Biochemist: The target is a bacterial ubiquinol-cytochrome c reductase iron-sulfur subunit: MSHTDDHSGSRRDFLYYATAGTGIVATGAAVWPLVNQMNASADVRALSSILVDVSDLEVGTQLTVKWRGKPVFIRRRDETDIKLARETPLEDLVDTESRNKNKPDTDASDQNRTLDENGEWLVMIGVCTHLGCVPLGGASGDFGGWFCPCHGSHYDSAGRIRKGPAPRNLDVPVSAWFDDTTIKLG

The starting minibinder is: EHPKLYVKVEKNGEEREMWIEYDPDKDMYVLYYFDENGERKEMYITDEQAREYLETQLLISGIEEDEDDNYVYEYYYYDPDDGSLMYLKIIKYR

Structure prediction before any mutation:
């Protein structure tokens, strides 16, 4: 099923290697090819970066963008959120690893979760680490952060799992300032 | 206007449901879900929380909201952690 139309020589080779099934056959062995809207996204992920303009994002609010088929939450945290997250000792956390691709091998202290040293900018994948539901934001749940309604997982204001079945903190993706008002994802 | 939202997630034969309805007595939305023990739970959420959630679901699905319609959205993707196939169904009622 991976190929059905073979009357274009090099284009047939291109099509075979870029198999259309989303993620099904897109493996680390996928050759250079091919944009395929469904399954090639995993192979193209390292090449797929976006720039997110945050110049209009107000303190205490969240911007959500779609990136690599998933929601990415960009929250500009207010002082209350930052204080609560930084006052939470590591011993109160379920997952003590930062889960931050920008700072591998660091613990989950709040300083290791945000893009900036002051703790204002939190960027994370909005996919619950249990079964992949989208967490509800707006300081929901028991810890003033995000609440995943599929099984009742509660994340704090740094996106760290505090209660419920999710095993890990929300992932912080490769991300950095591109300029004063633009965040680059990937 | 007070849309209702139903979301179902299925992975490895395990499924979970949640739905959001408006409660006119409290002028808030109620989120219904099942906890890890399978017990039905309720949580009151604000209009802003409910709206943000719907907007996020529509953004991910790539479906533009039509003012007149009930919507059924079905979405498949692979869990990035273990490669298992996941299924998401979203029903928005007017």

Structural biologist: All structures and outcomes here come from prediction rather than measurement.

Biochemist: Is binding gained or reduced with tryptophan in place of the binder's Val9 and glutamate in place of Pro80?

Structural biologist: Gained, by prediction. On the first strand, Val9 touches the target's Cys133, while the larger tryptophan also reaches Cys150. In a loop, Pro80 has no lasting partner, but glutamate lies against the target's oppositely charged Arg68. Either could help, although the binder shifts and its Leu31 leaves the target's Phe147. This variant becomes the template for further mutations.

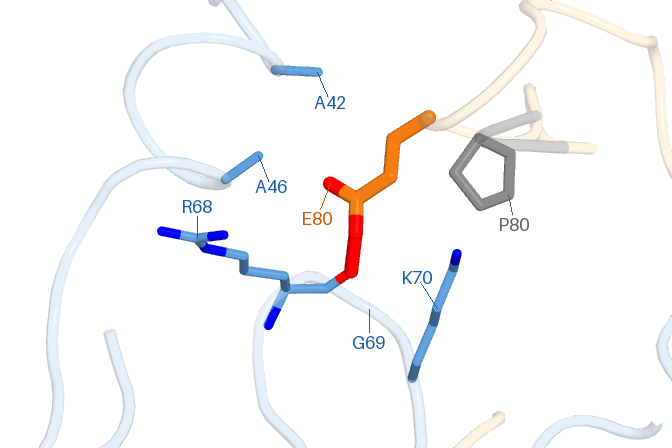
Glutamate (orange) in place of Pro80 (gray), with target residues in blue, including Arg68 and Lys70. The close-ups each come from a single predicted structure, whose polar contacts are dashed; some don't hold up in repeat predictions, and the text doesn't count them.

Biochemist: With glutamate in place of Asp47 and proline in place of Glu80, does the binder become less sticky?

Structural biologist: No, it is predicted to be about equally sticky, so the template stays. Position 47, on the first helix, has no regular contact either way. Proline trades the target's Arg68 for Lys70, and new contacts elsewhere may compensate, including a hydrogen bond from the binder's Glu14 to the target's His151.

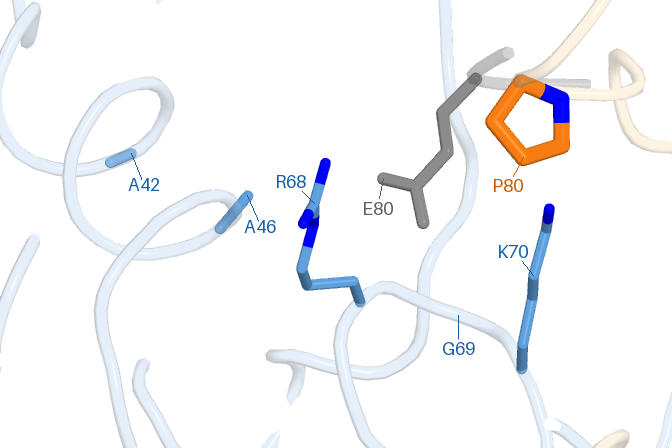
Proline in place of Glu80, with the target's Arg68, Gly69 and Lys70.

Biochemist: What's the effect of asparagine in place of Tyr6 and tyrosine in place of Trp9?

Structural biologist: Neutral, as modelled, and neither is kept. Position 6, on the first strand, stays out of the interface. Tyr9 still covers the target's Cys133 and Cys150 and adds a hydrogen bond to the Val134 backbone, suggesting that either aromatic suits this spot.

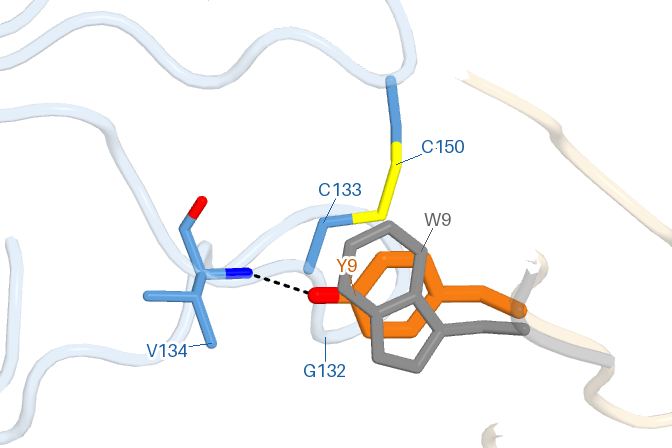
Tyrosine in place of Trp9, with the target's Cys133, Val134 and Cys150.

Biochemist: Would threonine in place of Asp35 and serine in place of Ile60 disrupt binding?

Structural biologist: Yes, predicted binding weakens. Position 35, on the third strand, only grazes the target's His151 in both designs. On the first helix, Ile60 rests on the target's Pro71 and hydrogen-bonds through its backbone to Lys66. Serine keeps the contact but loses the bond. A small polar residue may seat the helix less well, though its effect isn't isolated.

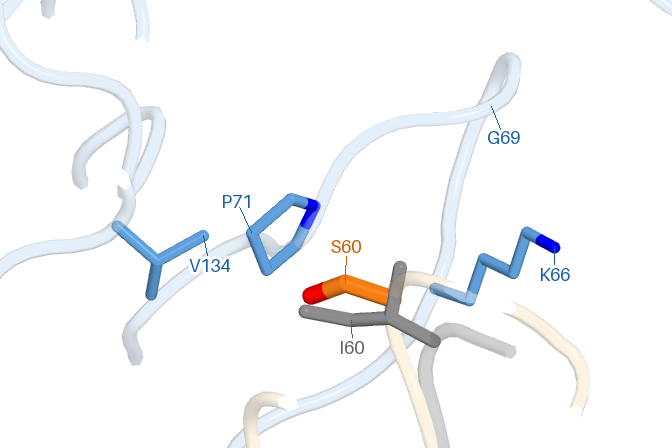
Serine in place of Ile60, with the target's Lys66 and Pro71.

Biochemist: Is binding gained or reduced with glutamate in place of Lys4 and tryptophan in place of Tyr33?

Structural biologist: Reduced, in the prediction. Replacing Lys4 on the first strand removes a positive charge near the target's Arg12, which ought to be welcome. But Tyr33, on the third strand, lies against the target's Phe147 and Pro149, and tryptophan keeps only Phe147. The binder's Glu36 also leaves the target's Pro165, so the bulkier ring may fit poorly.

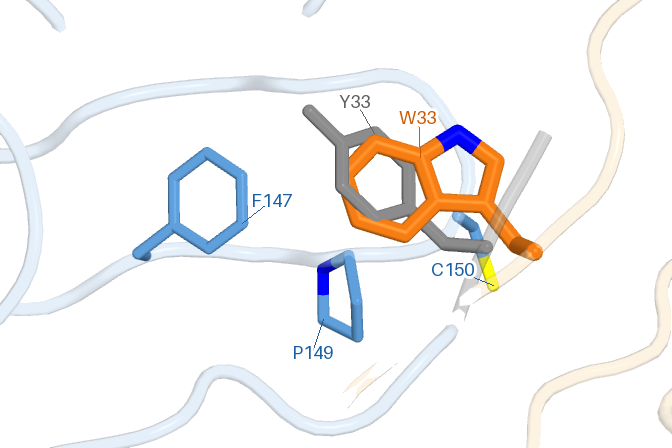
Tryptophan in place of Tyr33, with the target's Phe147, Pro149 and Cys150.

Biochemist: With tyrosine in place of both Glu36 and Leu59, does the binder become less sticky?

Structural biologist: Yes, it is expected to be less sticky. Loop position 36 stays on the target's Pro165 and swaps packing against His151 for a hydrogen bond between backbones. On the helix, Leu59 spans the target's Thr64, Val65 and Lys66, whereas tyrosine gives up Thr64 and bonds to the Lys66 backbone. The new bonds apparently don't repay the lost packing.

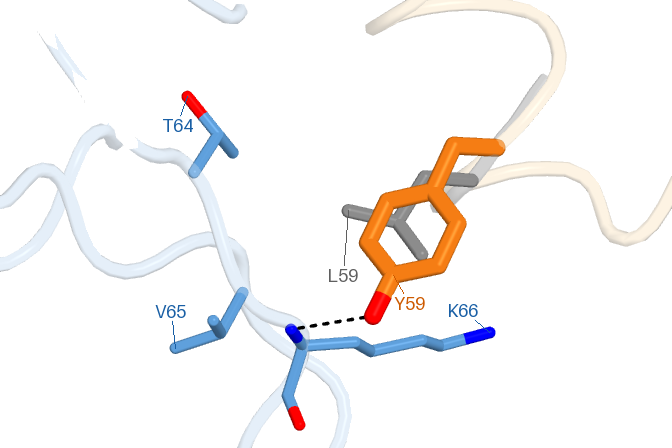
Tyrosine in place of Leu59, with the target's Thr64, Val65 and Lys66.

Biochemist: What's the effect of glutamine in place of Ile91 and threonine in place of Arg94?

Structural biologist: Neutral, by prediction. On the sixth strand, position 91 goes from brushing the target's Thr19 to resting on Phe14. The binder's last residue loses a faint contact with the target's Arg11. These peripheral contacts seem to matter little, and the template stands.

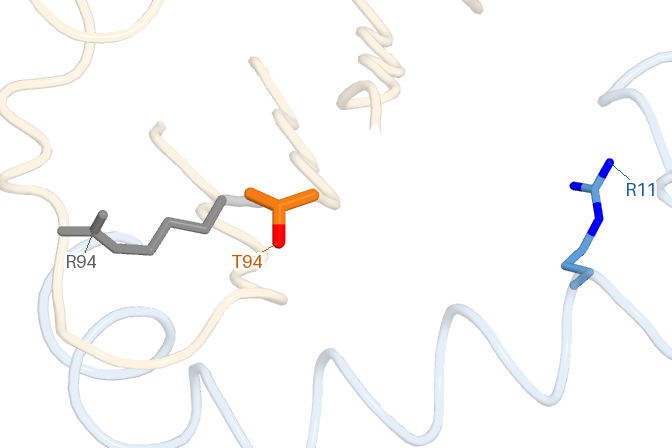
Threonine in place of Arg94, with the target's Arg11.

Biochemist: Would leucine in place of Gln57 and tyrosine in place of Gly62 disrupt binding?

Structural biologist: No, modelled binding looks undisturbed. On the helix, leucine settles against the target's hydrophobic Val134, which glutamine only skims. In the loop, Tyr62 loses glycine's slight contact with the target's Lys66, and the binder's Ile60 loses its backbone bond to that lysine. Gains and losses may cancel, and neither mutation is kept.

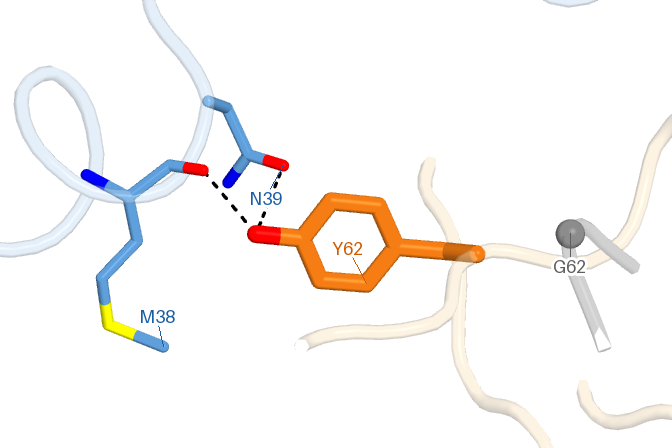
Tyrosine in place of Gly62, with the target's Met38 and Asn39.

Biochemist: Is binding gained or reduced with glutamate in place of Asp35 and alanine in place of Lys89?

Structural biologist: Neither; predicted binding is about unchanged. Position 35 still just grazes the target's His151, and alanine on the sixth strand drops a marginal contact with its Thr22. The binder's Tyr76 and Tyr78 pick up the target's Val25 and Trp32, respectively, without evident benefit.

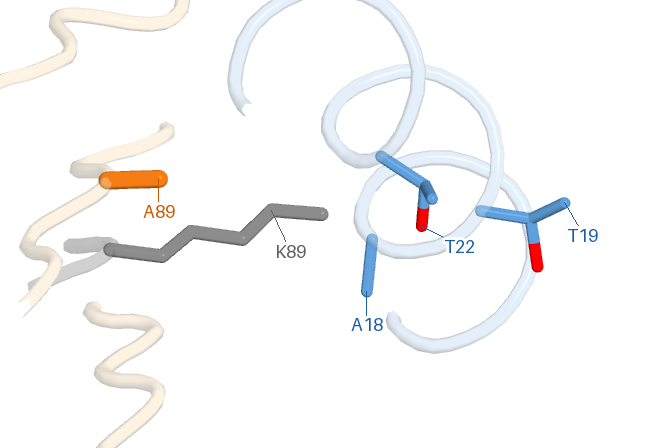
Alanine in place of Lys89, with the target's Ala18, Thr19 and Thr22.

Biochemist: With phenylalanine in place of Tyr6 and proline in place of Glu80, is the binder less sticky?

Structural biologist: Yes, less sticky, as computed. Position 6 still has no stable partner, and proline again exchanges the target's Arg68 for Lys70. The same proline is tolerated alongside Glu47, so that exchange alone doesn't explain the decline.

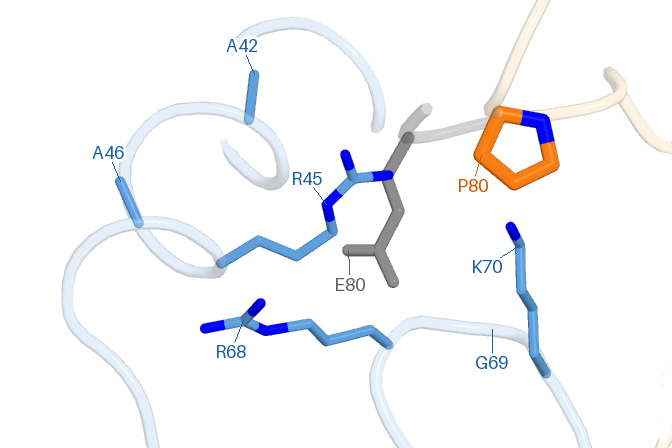
Proline in place of Glu80, with the target's Arg45, Arg68 and Lys70.

Biochemist: What's the effect of phenylalanine in place of Ile60 and tryptophan in place of Tyr93?

Structural biologist: Negative, the prediction says. Phe60 preserves the backbone bond to the target's Lys66 and the contact with Pro71, and adds Lys70. The binder's Glu80 also gains a salt bridge to the target's Arg45. On the sixth strand, however, position 93 loses the target's Leu15. That loss or the extra bulk at 60 could be responsible.

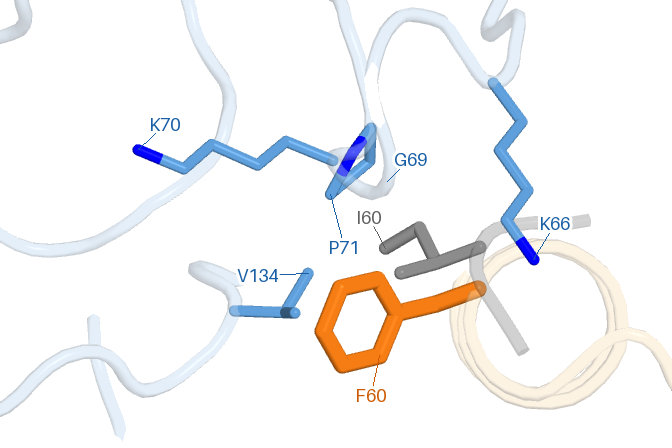
Phenylalanine in place of Ile60, with the target's Lys66, Lys70 and Pro71.

Biochemist: Would valine in place of Leu31 and isoleucine in place of Tyr78 disrupt binding?

Structural biologist: Yes, predicted binding falls sharply. Leu31, on the third strand, sits against the target's Pro149, while the shorter valine hardly reaches it or Leu136. On the fifth strand, isoleucine loses tyrosine's contact with the target's Pro33. The binder's Tyr33 also comes off the target's Phe147 and Pro149, and Glu36 off Pro165. A whole hydrophobic patch seems to loosen, though either mutation could be the cause.

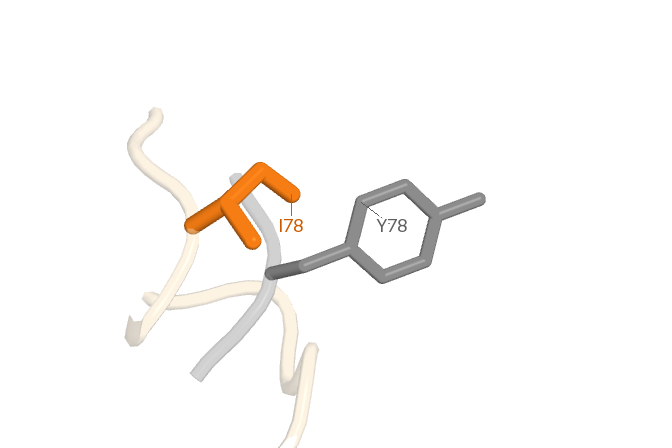
Isoleucine in place of Tyr78, with no target residue near enough to draw.

Biochemist: Is binding gained or reduced with tyrosine in place of both Pro3 and Lys89?

Structural biologist: Gained, as modelled, and this variant becomes the template. Position 3, on the first strand, has no persistent contact before or after, and Tyr89 loses lysine's light touch on the target's Thr22. The binder shifts, but the contacts don't explain the gain.

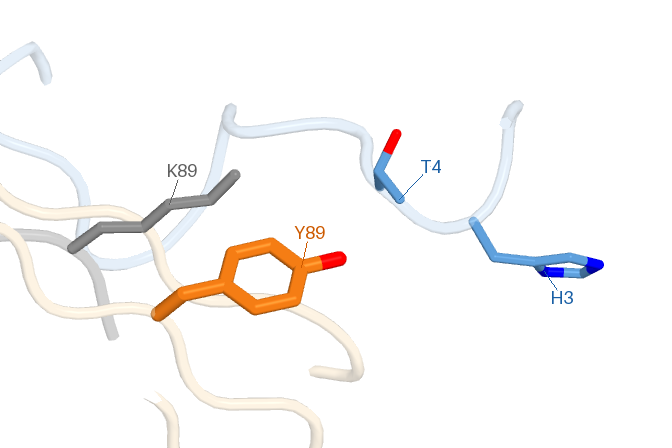
Tyrosine in place of Lys89, with the target's His3 and Thr4.

Biochemist: With phenylalanine in place of Val72 and lysine in place of Tyr89, does the binder become less sticky?

Structural biologist: No, it is predicted to be about as sticky as the new template. Neither position 72, on the fifth strand, nor position 89 engages the target steadily in either design.

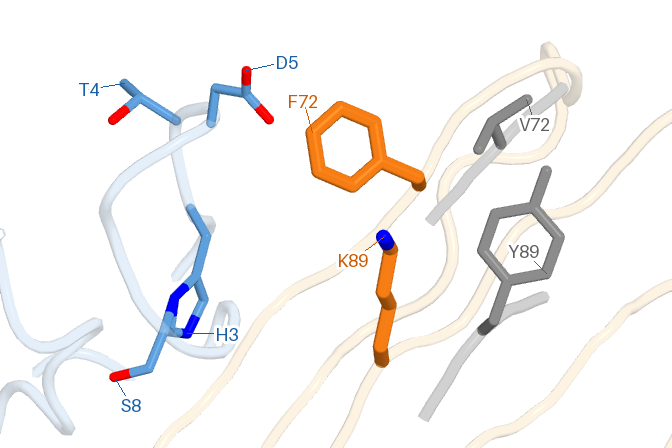
Phenylalanine in place of Val72 and lysine in place of Tyr89, with the target's His3, Thr4, Asp5 and Ser8.

Biochemist: What's the effect of proline in place of Val72, again with lysine in place of Tyr89?

Structural biologist: Neutral, by prediction, so the template holds. Both positions remain without lasting contacts. Restoring lysine has no clear cost in either variant, which hints that Tyr3 matters more than Tyr89, though neither is tested alone.

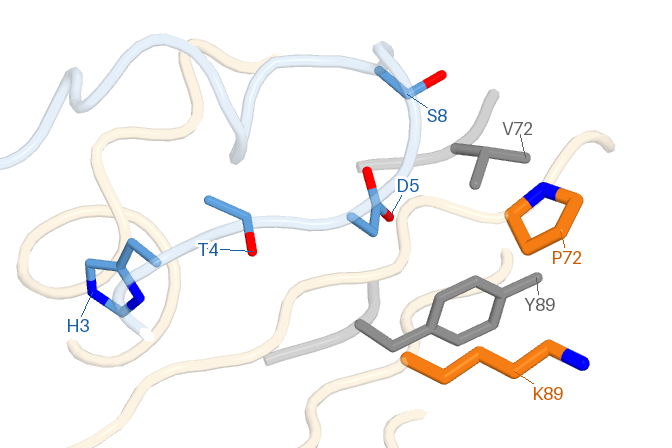
Proline in place of Val72 and lysine in place of Tyr89, with the target's His3, Thr4, Asp5 and Ser8.

Biochemist: Would histidine in place of Tyr77 and glutamate in place of Asp82 disrupt binding?

Structural biologist: No, computed binding looks undisturbed. On the fifth strand, histidine brushes the target's Gly69, as tyrosine does, and also Asn39. In the loop, the longer glutamate turns a glancing contact with the target's Lys70 into a salt bridge. That brings no clear gain, perhaps because water competes for the charges.

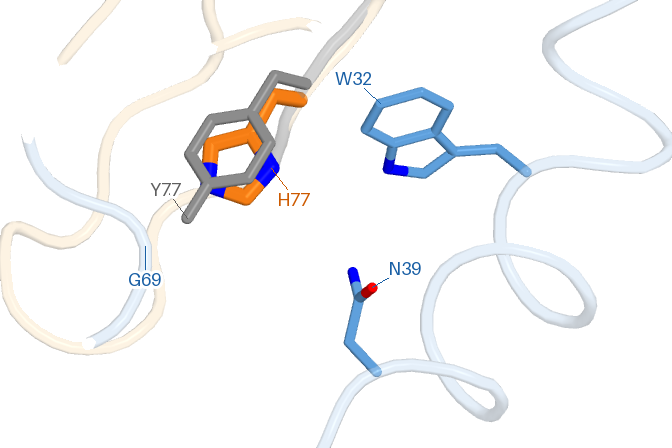
Histidine in place of Tyr77, with the target's Trp32, Asn39 and Gly69.

Biochemist: Which design is best overall?

Structural biologist: The template carrying Tyr3, Trp9, Glu80 and Tyr89. It is predicted to bind far better than the starting design, with a confidently modelled interface: EHYKLYVKWEKNGEEREMWIEYDPDKDMYVLYYFDENGERKEMYITDEQAREYLETQLLISGIEEDEDDNYVYEYYYYDEDDGSLMYLYIIKYR

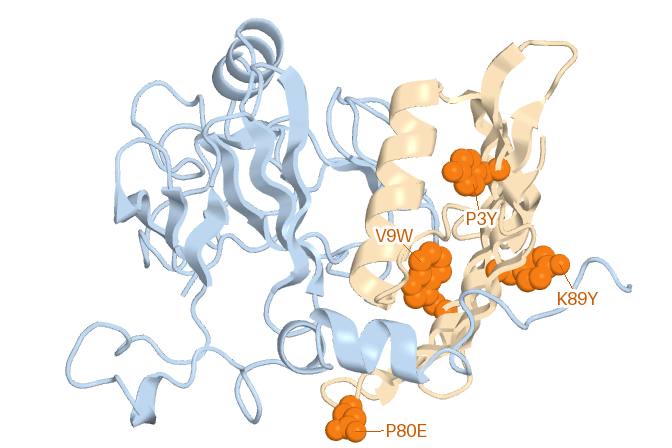
The final complex, with the target pale blue, the binder pale orange and side chains that differ from the start as orange spheres.

Biochemist: What does this target want from a binder?

Structural biologist: The predictions favor an aromatic at binder position 9, over the target's Cys133 and Cys150, and a hydrophobic group of Met18, Leu31, Tyr33 and Met43 around the target's Phe147 and Pro149. Nearby, the binder's Arg16 hydrogen-bonds to the target's His151, and Glu36 rests on the target's Pro165.

On the binder's helix, they favor hydrogen-bonding Gln49 and Tyr53 for the target's backbone at Gly138 and Val134, and aliphatic Leu59 and Ile60 against the target's Thr64 to Lys66 and Pro71. The binder's Asp79 pairs with the target's Lys70. Several of these positions are never varied, so their case rests on modelled contacts alone.

With the caution that the mutations come in pairs, the predictions argue against shrinking Leu31 and Tyr78, enlarging Tyr33, putting tyrosine at 36 and 59, or placing serine or phenylalanine at 60. They favor preserving existing packing over trading it for extra hydrogen bonds or salt bridges.